# Nanobody edits against thymidylate synthase from Bacillales

Target sequence: MNIVFVLTSTGQELLEMESLDVAGLLAAVKGENVTFPFGSYKYDFHTLDHYLENEVYRQELVIYLKEE

Starting nanobody (numbered sequentially along the chain): QVQLVESGGGVVQTGDSLMLSCTVSGHTSDIRVMGWFRQTPRKQREFVAAINTGNGVTIYGNSVKGRFTVSRDNAKNMVYLRMNSLKPEDTAVYFCAVKLNLRGLWRRSEYYNYWGQGTQVTVSS

Predicted complex (target, then binder):
């Protein structure tokens, strides 16, 4: 599943990745911090978003993060 | 209720520059993102560019990055798309659109709340 980390306050995309273990990822991000080389953030909430690509529904998980 | 009207489209040659404008009117206080999309008859609507109304952060579609610039004039409730180094592949109907919240990725047209009618840009080889 496509995963996109987004800053809640601005809507800016921070990182995009693929995950084969969405449940494990969600458990991990709800821990203490979500850390990248460019900064550390706190989990806020997530949404399962659907969009159309060539008339086919696709999914993406959007993980919203707030600054520490 | 928000209304959007695009202008500035036309016929140009490869390598030319063109600037599109979008006038936004009505209830504009809740607008968080202003974006540009384009549509050709044979393809689904393609994301071009978007700008956050609060902090001015921009994003661009991969096919236009480095050639196009999105900007806004908050006082006039306008958004602009400056298109440089135009190619025949940029030929499309260009739409402006607005989002009333920051949820949903800016490149996903399904999450934009109001749309303009579009302006044609044609780039001759």
């Amino acid at each position: 599943m496509n995963i996109v980390f987004v800053l809640t306050s601005t809507g800016q995309e921070l990182l995009e990745m693929e995950s084969l273990d969405v449940a494990g990822l969600l458990a991990a991000v709800k821990g203490e911090n979500v850390t990248f080389p460019f900064g550390s953030y706190k989990y806020d909430f997530h949404t399962l978003d659907h969009y159309l690509e060539n008339e086919v529904y696709r999914q993406e998980l959007v993980i919203y993060l707030k600054e520490e | 209720q928000v209304q959007l009207v695009e202008s500035g489209g036309g016929v140009v040659q490869t390598g030319d520059s063109l600037m599109l404008s979008c006038t936004v009117s009505g209830h504009t206080s809740d607008i968080r993102v202003m974006g540009w999309f384009r549509q050709t008859p044979r393809k689904q609507r393609e994301f071009v560019a978007a700008i956050n109304t609060g902090n001015g952060v921009t994003i661009y579609g991969n096919s236009v990055k480095g050639r196009f610039t999105v900007s806004r004039d908050n006082a006039k409730n306008m958004v602009y798309l400056r298109m440089n180094s135009l190619k025949p592949e940029d030929t499309a109907v260009y739409f402006c659109a607005v989002k009333l919240n920051l949820r949903g990725l800016w490149r996903r047209s399904e999450y934009y709340n109001y749309w303009g009618q579009g302006t044609q840009v044609t780039v001759s080889s």

All structures and outcomes below are computed predictions, and none has been verified by experiment.

## 1. R103M

Per the model, R103M appears to be neutral for binding. In the binder's CDR3, R103 rests against target F45, and methionine keeps that contact. Elsewhere, binder V57 trades target Q12 for T10, which binder W106 now also touches. The long, flexible chain of R103 therefore seems to matter more than its charge. The parent sequence is unchanged.

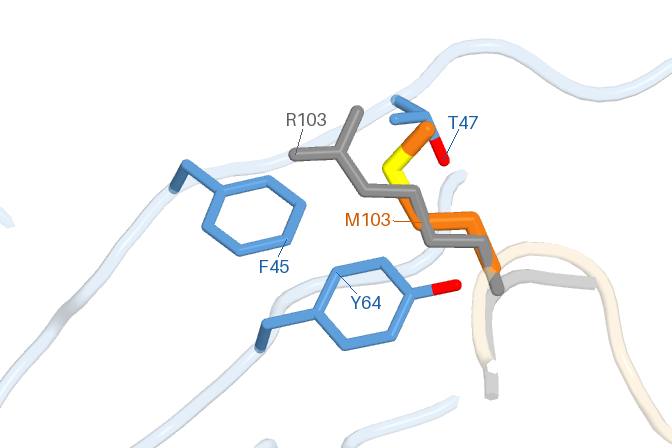
R103M near target F45, T47 and Y64, with the old side chain in gray, the new one in orange and target residues in blue. Dashes in these pictures mark polar contacts in a single prediction; the description keeps to bonds found in a majority of the models.

## 2. W106N

With W106N, the predicted affinity for the target falls sharply. W106, in CDR3, lies against target G11 and hydrogen-bonds to its backbone. Asparagine only grazes T10 and G11, and binder V57 loses its contact with target Q12. Glycine leaves the backbone exposed, and a small polar side chain probably cannot cover it as a broad ring does. The edit is dropped.

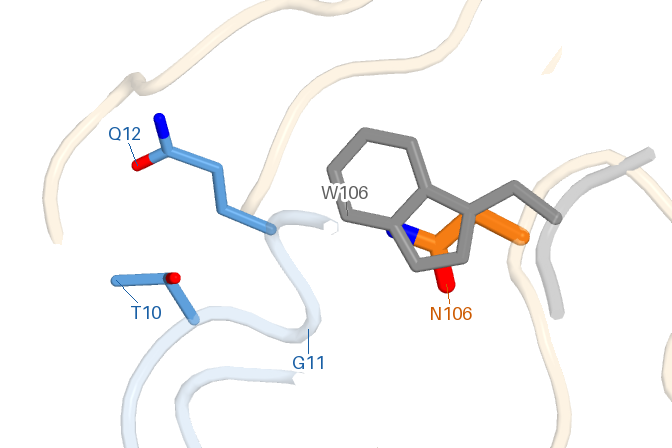
W106N beside target T10, G11 and Q12.

## 3. R107F

Our model suggests that R107F severely hinders recognition of the target. R107, in CDR3, forms salt bridges with target E13 and E16. The mutant cannot be placed reliably on the target, so its contacts are unknown, but an uncharged ring would be a poor partner for these carboxylates. R107 stays.

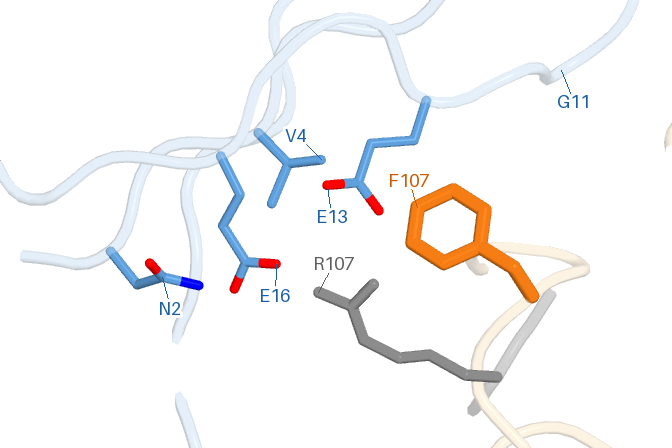
R107F with target N2, V4, G11, E13 and E16.

## 4. Y111P

Relative to the parent sequence, Y111P is likely to be highly detrimental to binding. Y111, in CDR3, sits against target D49 and hydrogen-bonds to the backbone of H50. No dependable complex is predicted for the mutant. Proline removes the aromatic ring and constrains the loop backbone, and either effect could be responsible. The edit is discarded.

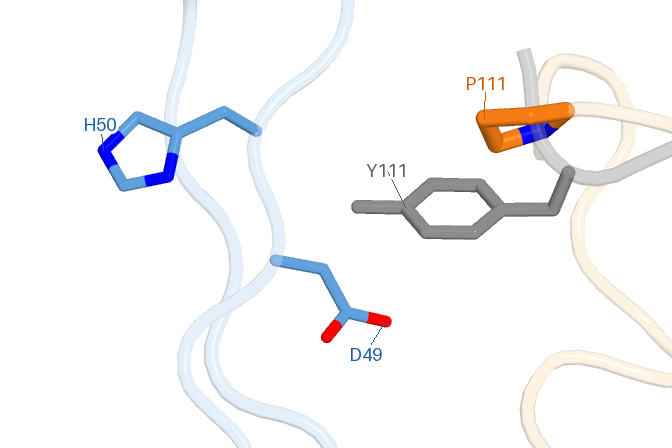
Y111P laid onto the earlier design's pose, near target D49 and H50.

## 5. R107A

Modeling suggests that, upon R107A, the binder loses much of its affinity. Alanine cannot replace the salt bridges to target E13 and E16, and the binding mode again becomes uncertain. Since a small side chain fares as poorly as a bulky one, the likely cause is the loss of arginine's charge and reach. The parent sequence stands.

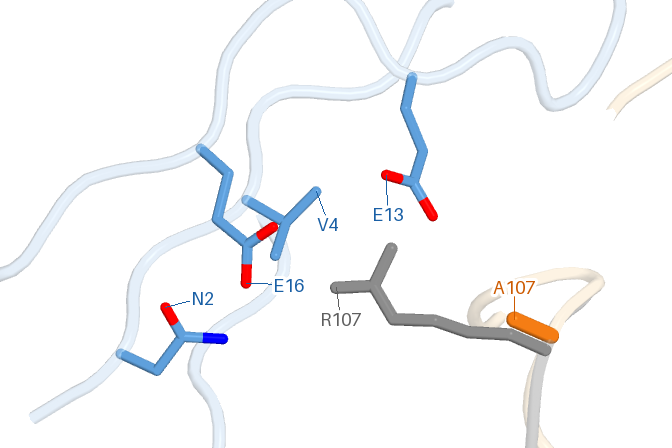
R107A laid onto the earlier design's pose, with target N2, V4, E13 and E16.

## 6. L102V and Y111H

In the prediction, L102V with Y111H appears to compromise binding. Both positions lie in CDR3. L102 leans on target T10, whereas the shorter valine only brushes T8 and Y64. H111 makes slight contact with target D49 and lacks the tyrosine's hydrogen bond to H50. Both smaller side chains seem to fall short of the surface, but their effects cannot be separated. Neither edit is kept.

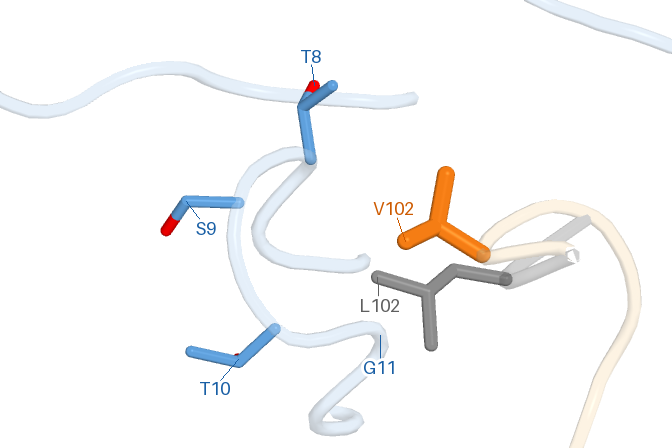
L102V near target T8, S9, T10 and G11.

## 7. R103Q

With R103Q, the computed affinity falls. Glutamine preserves the contact with target F45 and adds one with Y64, so the contacts alone do not explain the decline. Its polar amide may suit these aromatic rings less well than methionine or the long aliphatic stem of arginine. R103 is retained.

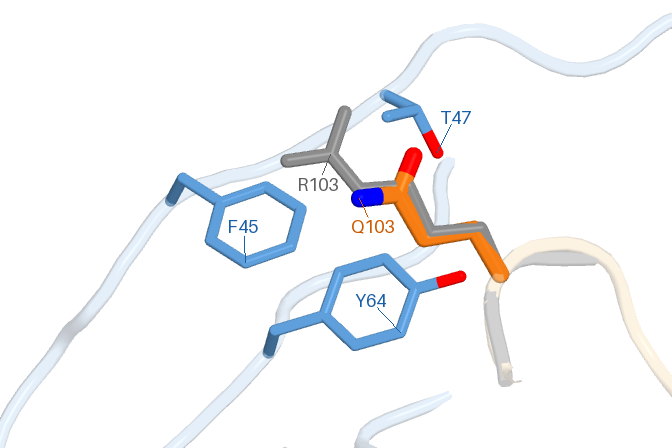
R103Q beside target F45, T47 and Y64.

## 8. L105F and Y111F

Our model suggests that L105F with Y111F greatly hinders recognition. In the parent sequence, L105 of CDR3 nestles among target V4, E13, E60 and V62, while Y111 contacts target D49 and H50. The mutant has no well-defined placement. A rigid ring may crowd the leucine's site, and F111 lacks the tyrosine hydroxyl, but this mutant alone cannot distinguish the two effects. It is set aside.

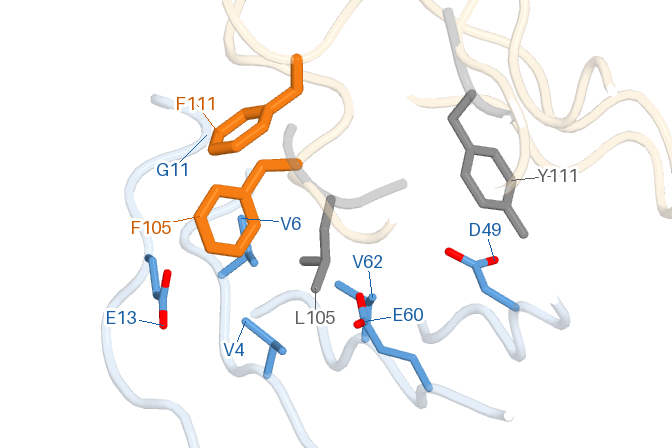
L105F and Y111F with target V4, V6, G11, E13, D49, E60 and V62.

## 9. V57Y and Y111F

Together, V57Y and Y111F are likely beneficial for binding. In CDR2, Y57 keeps the valine's contact with target Q12 and offers it a broader surface. F111 still rests on target D49 but gives up the hydrogen bond to H50, while binder R108 gains one to target Y51.

The improvement cannot be assigned to either edit from this mutant alone. It does show that F111 can be accommodated, which points to L105F as the likelier problem in mutant 8. Both edits enter the parent sequence.

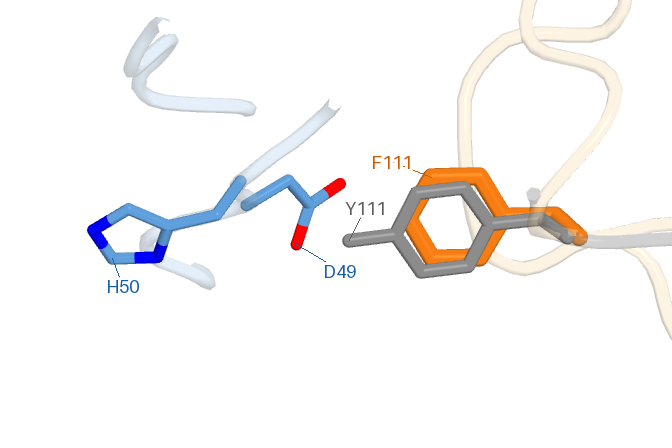
Y111F near target D49 and H50.

## 10. R103F and G104M

Modeling suggests that, upon R103F and G104M, the binder loses a large part of its affinity. F103 touches target Y64 as well as F45. Its CDR3 neighbour M104 keeps the glycine's backbone hydrogen bond to Y64 and reaches target D49. However, binder L102 loses its hold on target T10 and G11. The added bulk may displace this stretch of the loop, although either edit could be the cause. Neither is carried forward.

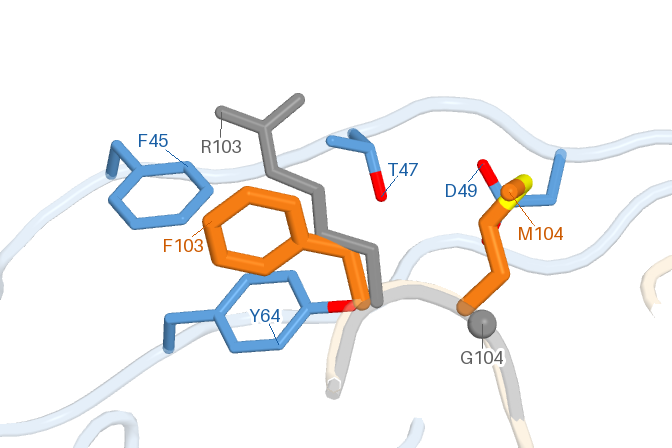
R103F and G104M with target F45, T47, D49 and Y64.

## 11. R103W

Per the model, R103W appears to compromise binding severely. Tryptophan still contacts target F45, but the interface shifts around it. Binder N55 gains a hydrogen bond to the target S9 backbone, and binder Y57 and W106 meet target T10. In exchange, binder Q44 and N52 lose their hydrogen bonds to the backbone of target N54 and T10, respectively, and binder L102 leaves T10. A large, rigid ring at 103 seems to fit only at the expense of other contacts. R103 remains.

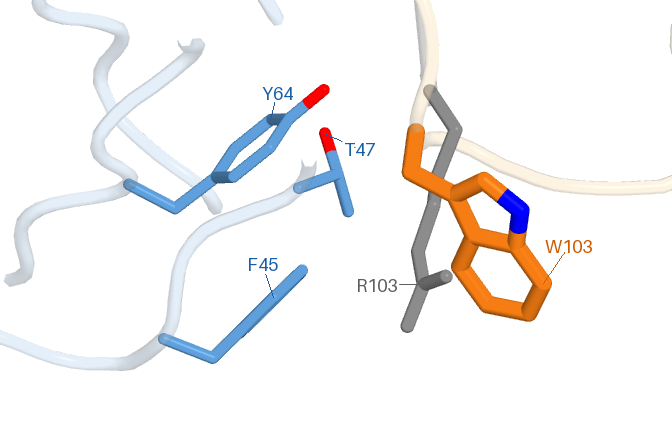
R103W beside target F45, T47 and Y64.

## 12. R108Q

With R108Q, the expected affinity drops steeply. R108, in CDR3, lies against target Y51, hydrogen-bonds to it and forms a salt bridge with E60. The model finds no reliable arrangement for the mutant. Glutamine is shorter and neutral, so it probably cannot serve both the ring and the carboxylate. The edit is not kept.

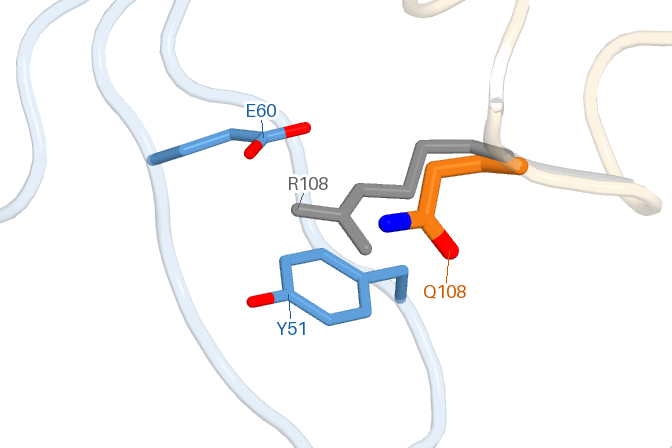
R108Q laid onto the earlier design's pose, near target Y51 and E60.

## 13. Y57W

Our model suggests that Y57W has little effect on recognition. Tryptophan rests on target Q12 as tyrosine does, with no other change in contacts. This site appears to accept either aromatic side chain and to gain nothing from the larger one. The parent sequence keeps Y57.

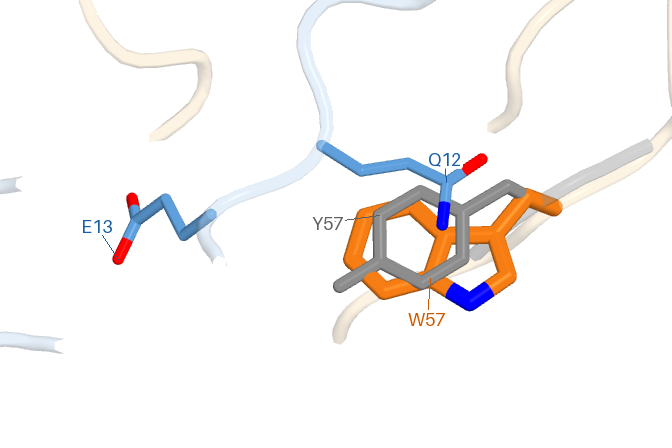
Y57W near target Q12 and E13.

## 14. Y57R and G104I

Relative to the parent sequence, Y57R with G104I is likely very detrimental to binding. The edits replace the ring on target Q12 and add a branched side chain where the binder backbone hydrogen-bonds to target Y64. The resulting complex is too uncertain to read. As in mutant 10, the loop may need the compactness or flexibility of glycine, but G104 is not changed alone in either case. Both edits are dropped.

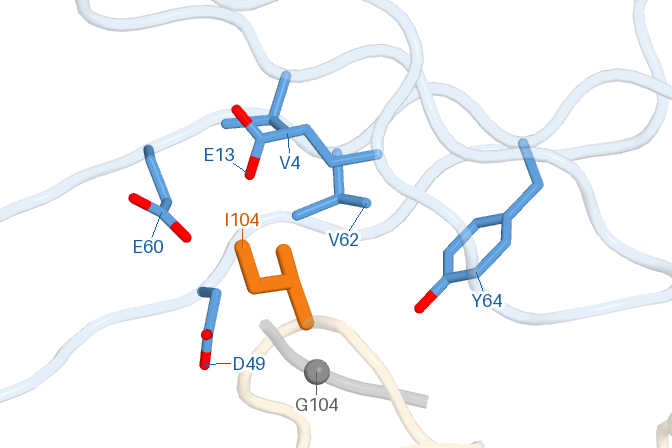
G104I with target V4, E13, D49, E60, V62 and Y64.

## 15. Y57V

Modeling suggests that, upon Y57V, the binder loses affinity. The restored valine scarcely reaches target Q12. Binder L102 also loses its contact with target G11, and binder R108 its hydrogen bond to target Y51. Because F111 is still present, this reversion isolates position 57 and indicates that the tyrosine contributes to the gain in mutant 9, plausibly through its reach and flat surface. Y57 stays.

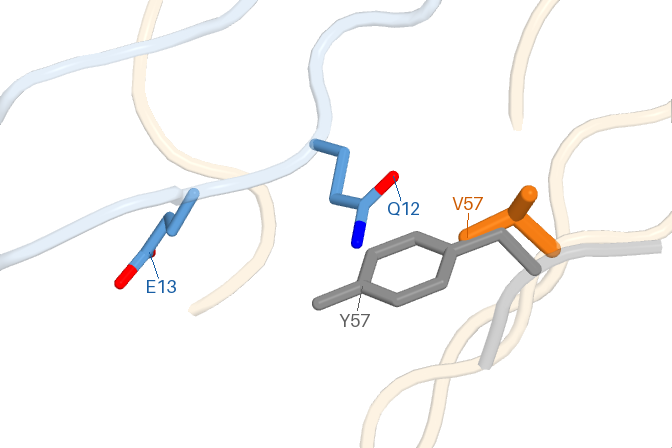
Y57V near target Q12 and E13.

## 16. E110Q

In the prediction, E110Q appears to boost binding. E110, in CDR3, lies against target Y51 and hydrogen-bonds to the backbone of L52. Glutamine keeps the Y51 contact and bonds to the backbone of H50 instead, while binder L102 slips off target G11. The amide can donate a hydrogen bond as well as accept one. It also removes a negative charge facing a surface that carries D49, E53 and E60, which may relieve repulsion. Q110 joins the parent sequence.

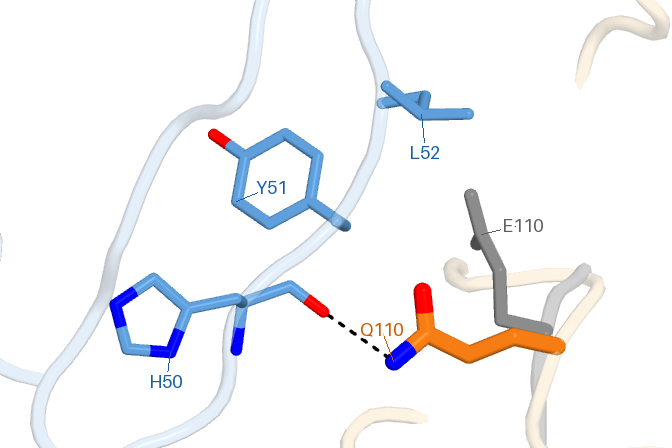
E110Q beside target H50, Y51 and L52.

## 17. W106F

With W106F, the predicted affinity rises. In the current parent sequence, W106 covers target G11 but no longer hydrogen-bonds to it, and phenylalanine preserves the covering contact. Binder Y57 gains a hydrogen bond to the backbone of target E13, while binder L105 loses contact with target E60. Taken with W106N, this suggests that the site needs a flat hydrophobic face, and that the smaller ring may let neighbouring residues settle more favorably. F106 is carried forward.

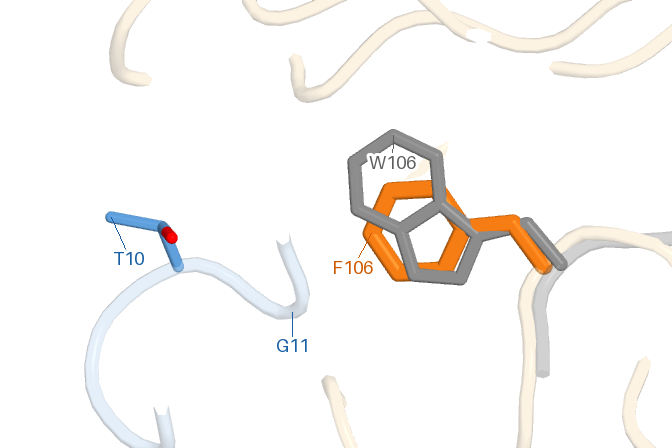
W106F near target T10 and G11.

## 18. R108S

Our model suggests that R108S hinders recognition. Serine loses the arginine's interactions with target Y51 and only skims E60, and binder Q110 also leaves Y51. Binder R107 now lies against target E13 and picks up a salt bridge with E60. This partial compensation may explain why the penalty is milder than for R108Q, although the two mutants have different parent sequences. R108 is retained.

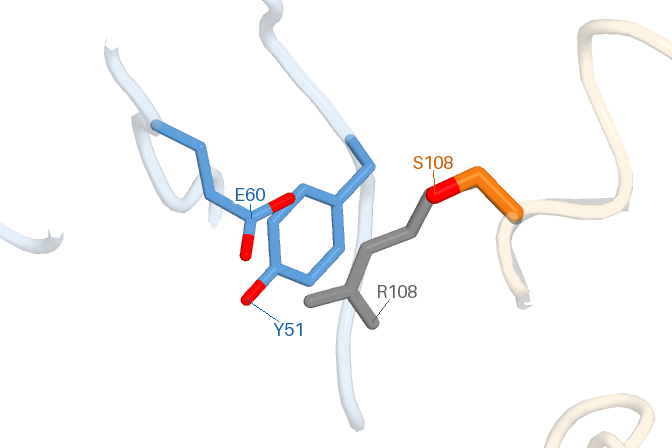
R108S near target Y51 and E60.

## Final design and the preferences of the target

The best design is mutant 17, which carries V57Y, W106F, E110Q and Y111F. It is predicted to bind far better than the starting nanobody, and its interface is modelled with confidence.

Final sequence: QVQLVESGGGVVQTGDSLMLSCTVSGHTSDIRVMGWFRQTPRKQREFVAAINTGNGYTIYGNSVKGRFTVSRDNAKNMVYLRMNSLKPEDTAVYFCAVKLNLRGLFRRSQFYNYWGQGTQVTVSS

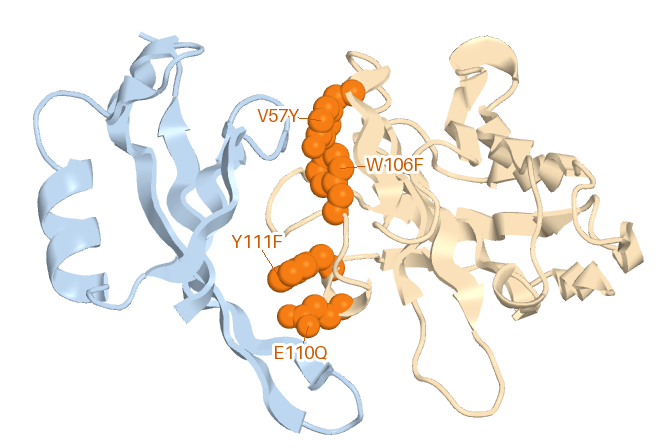
The whole final complex, with the target in pale blue, the binder in pale orange and side chains that differ from the start as orange spheres.

The predictions favor an interface carried mainly by CDR3, with arginines facing the target's glutamates: R107 against E13 and E16, and R108 against E60 and Y51. Nearby, neutral Q110 is preferred to glutamate for contacting target H50 and Y51.

Aromatic side chains are favored at binder position 106, where phenylalanine best covers target G11, and at position 57, where tyrosine or tryptophan meets target Q12. Position 111 accommodates phenylalanine or tyrosine against target D49. Position 103 suits a long, flexible chain, either arginine or methionine, against target F45.

Binder L102 on target T10, G104 at Y64 and L105 among V4, E13 and V62 are best left alone, although the evidence comes only from paired edits. The final model also includes contacts at unedited positions: framework Q44 with target L52, E53 and N54, and CDR2 residues N52 and I59 with target T10 and E13, respectively.

The predictions argue against replacing R107 or R108 with neutral residues, placing small side chains at 57 or 106, or introducing proline at 111. They also disfavor glutamine or tryptophan at 103 and, less certainly, added bulk at 104 and 105.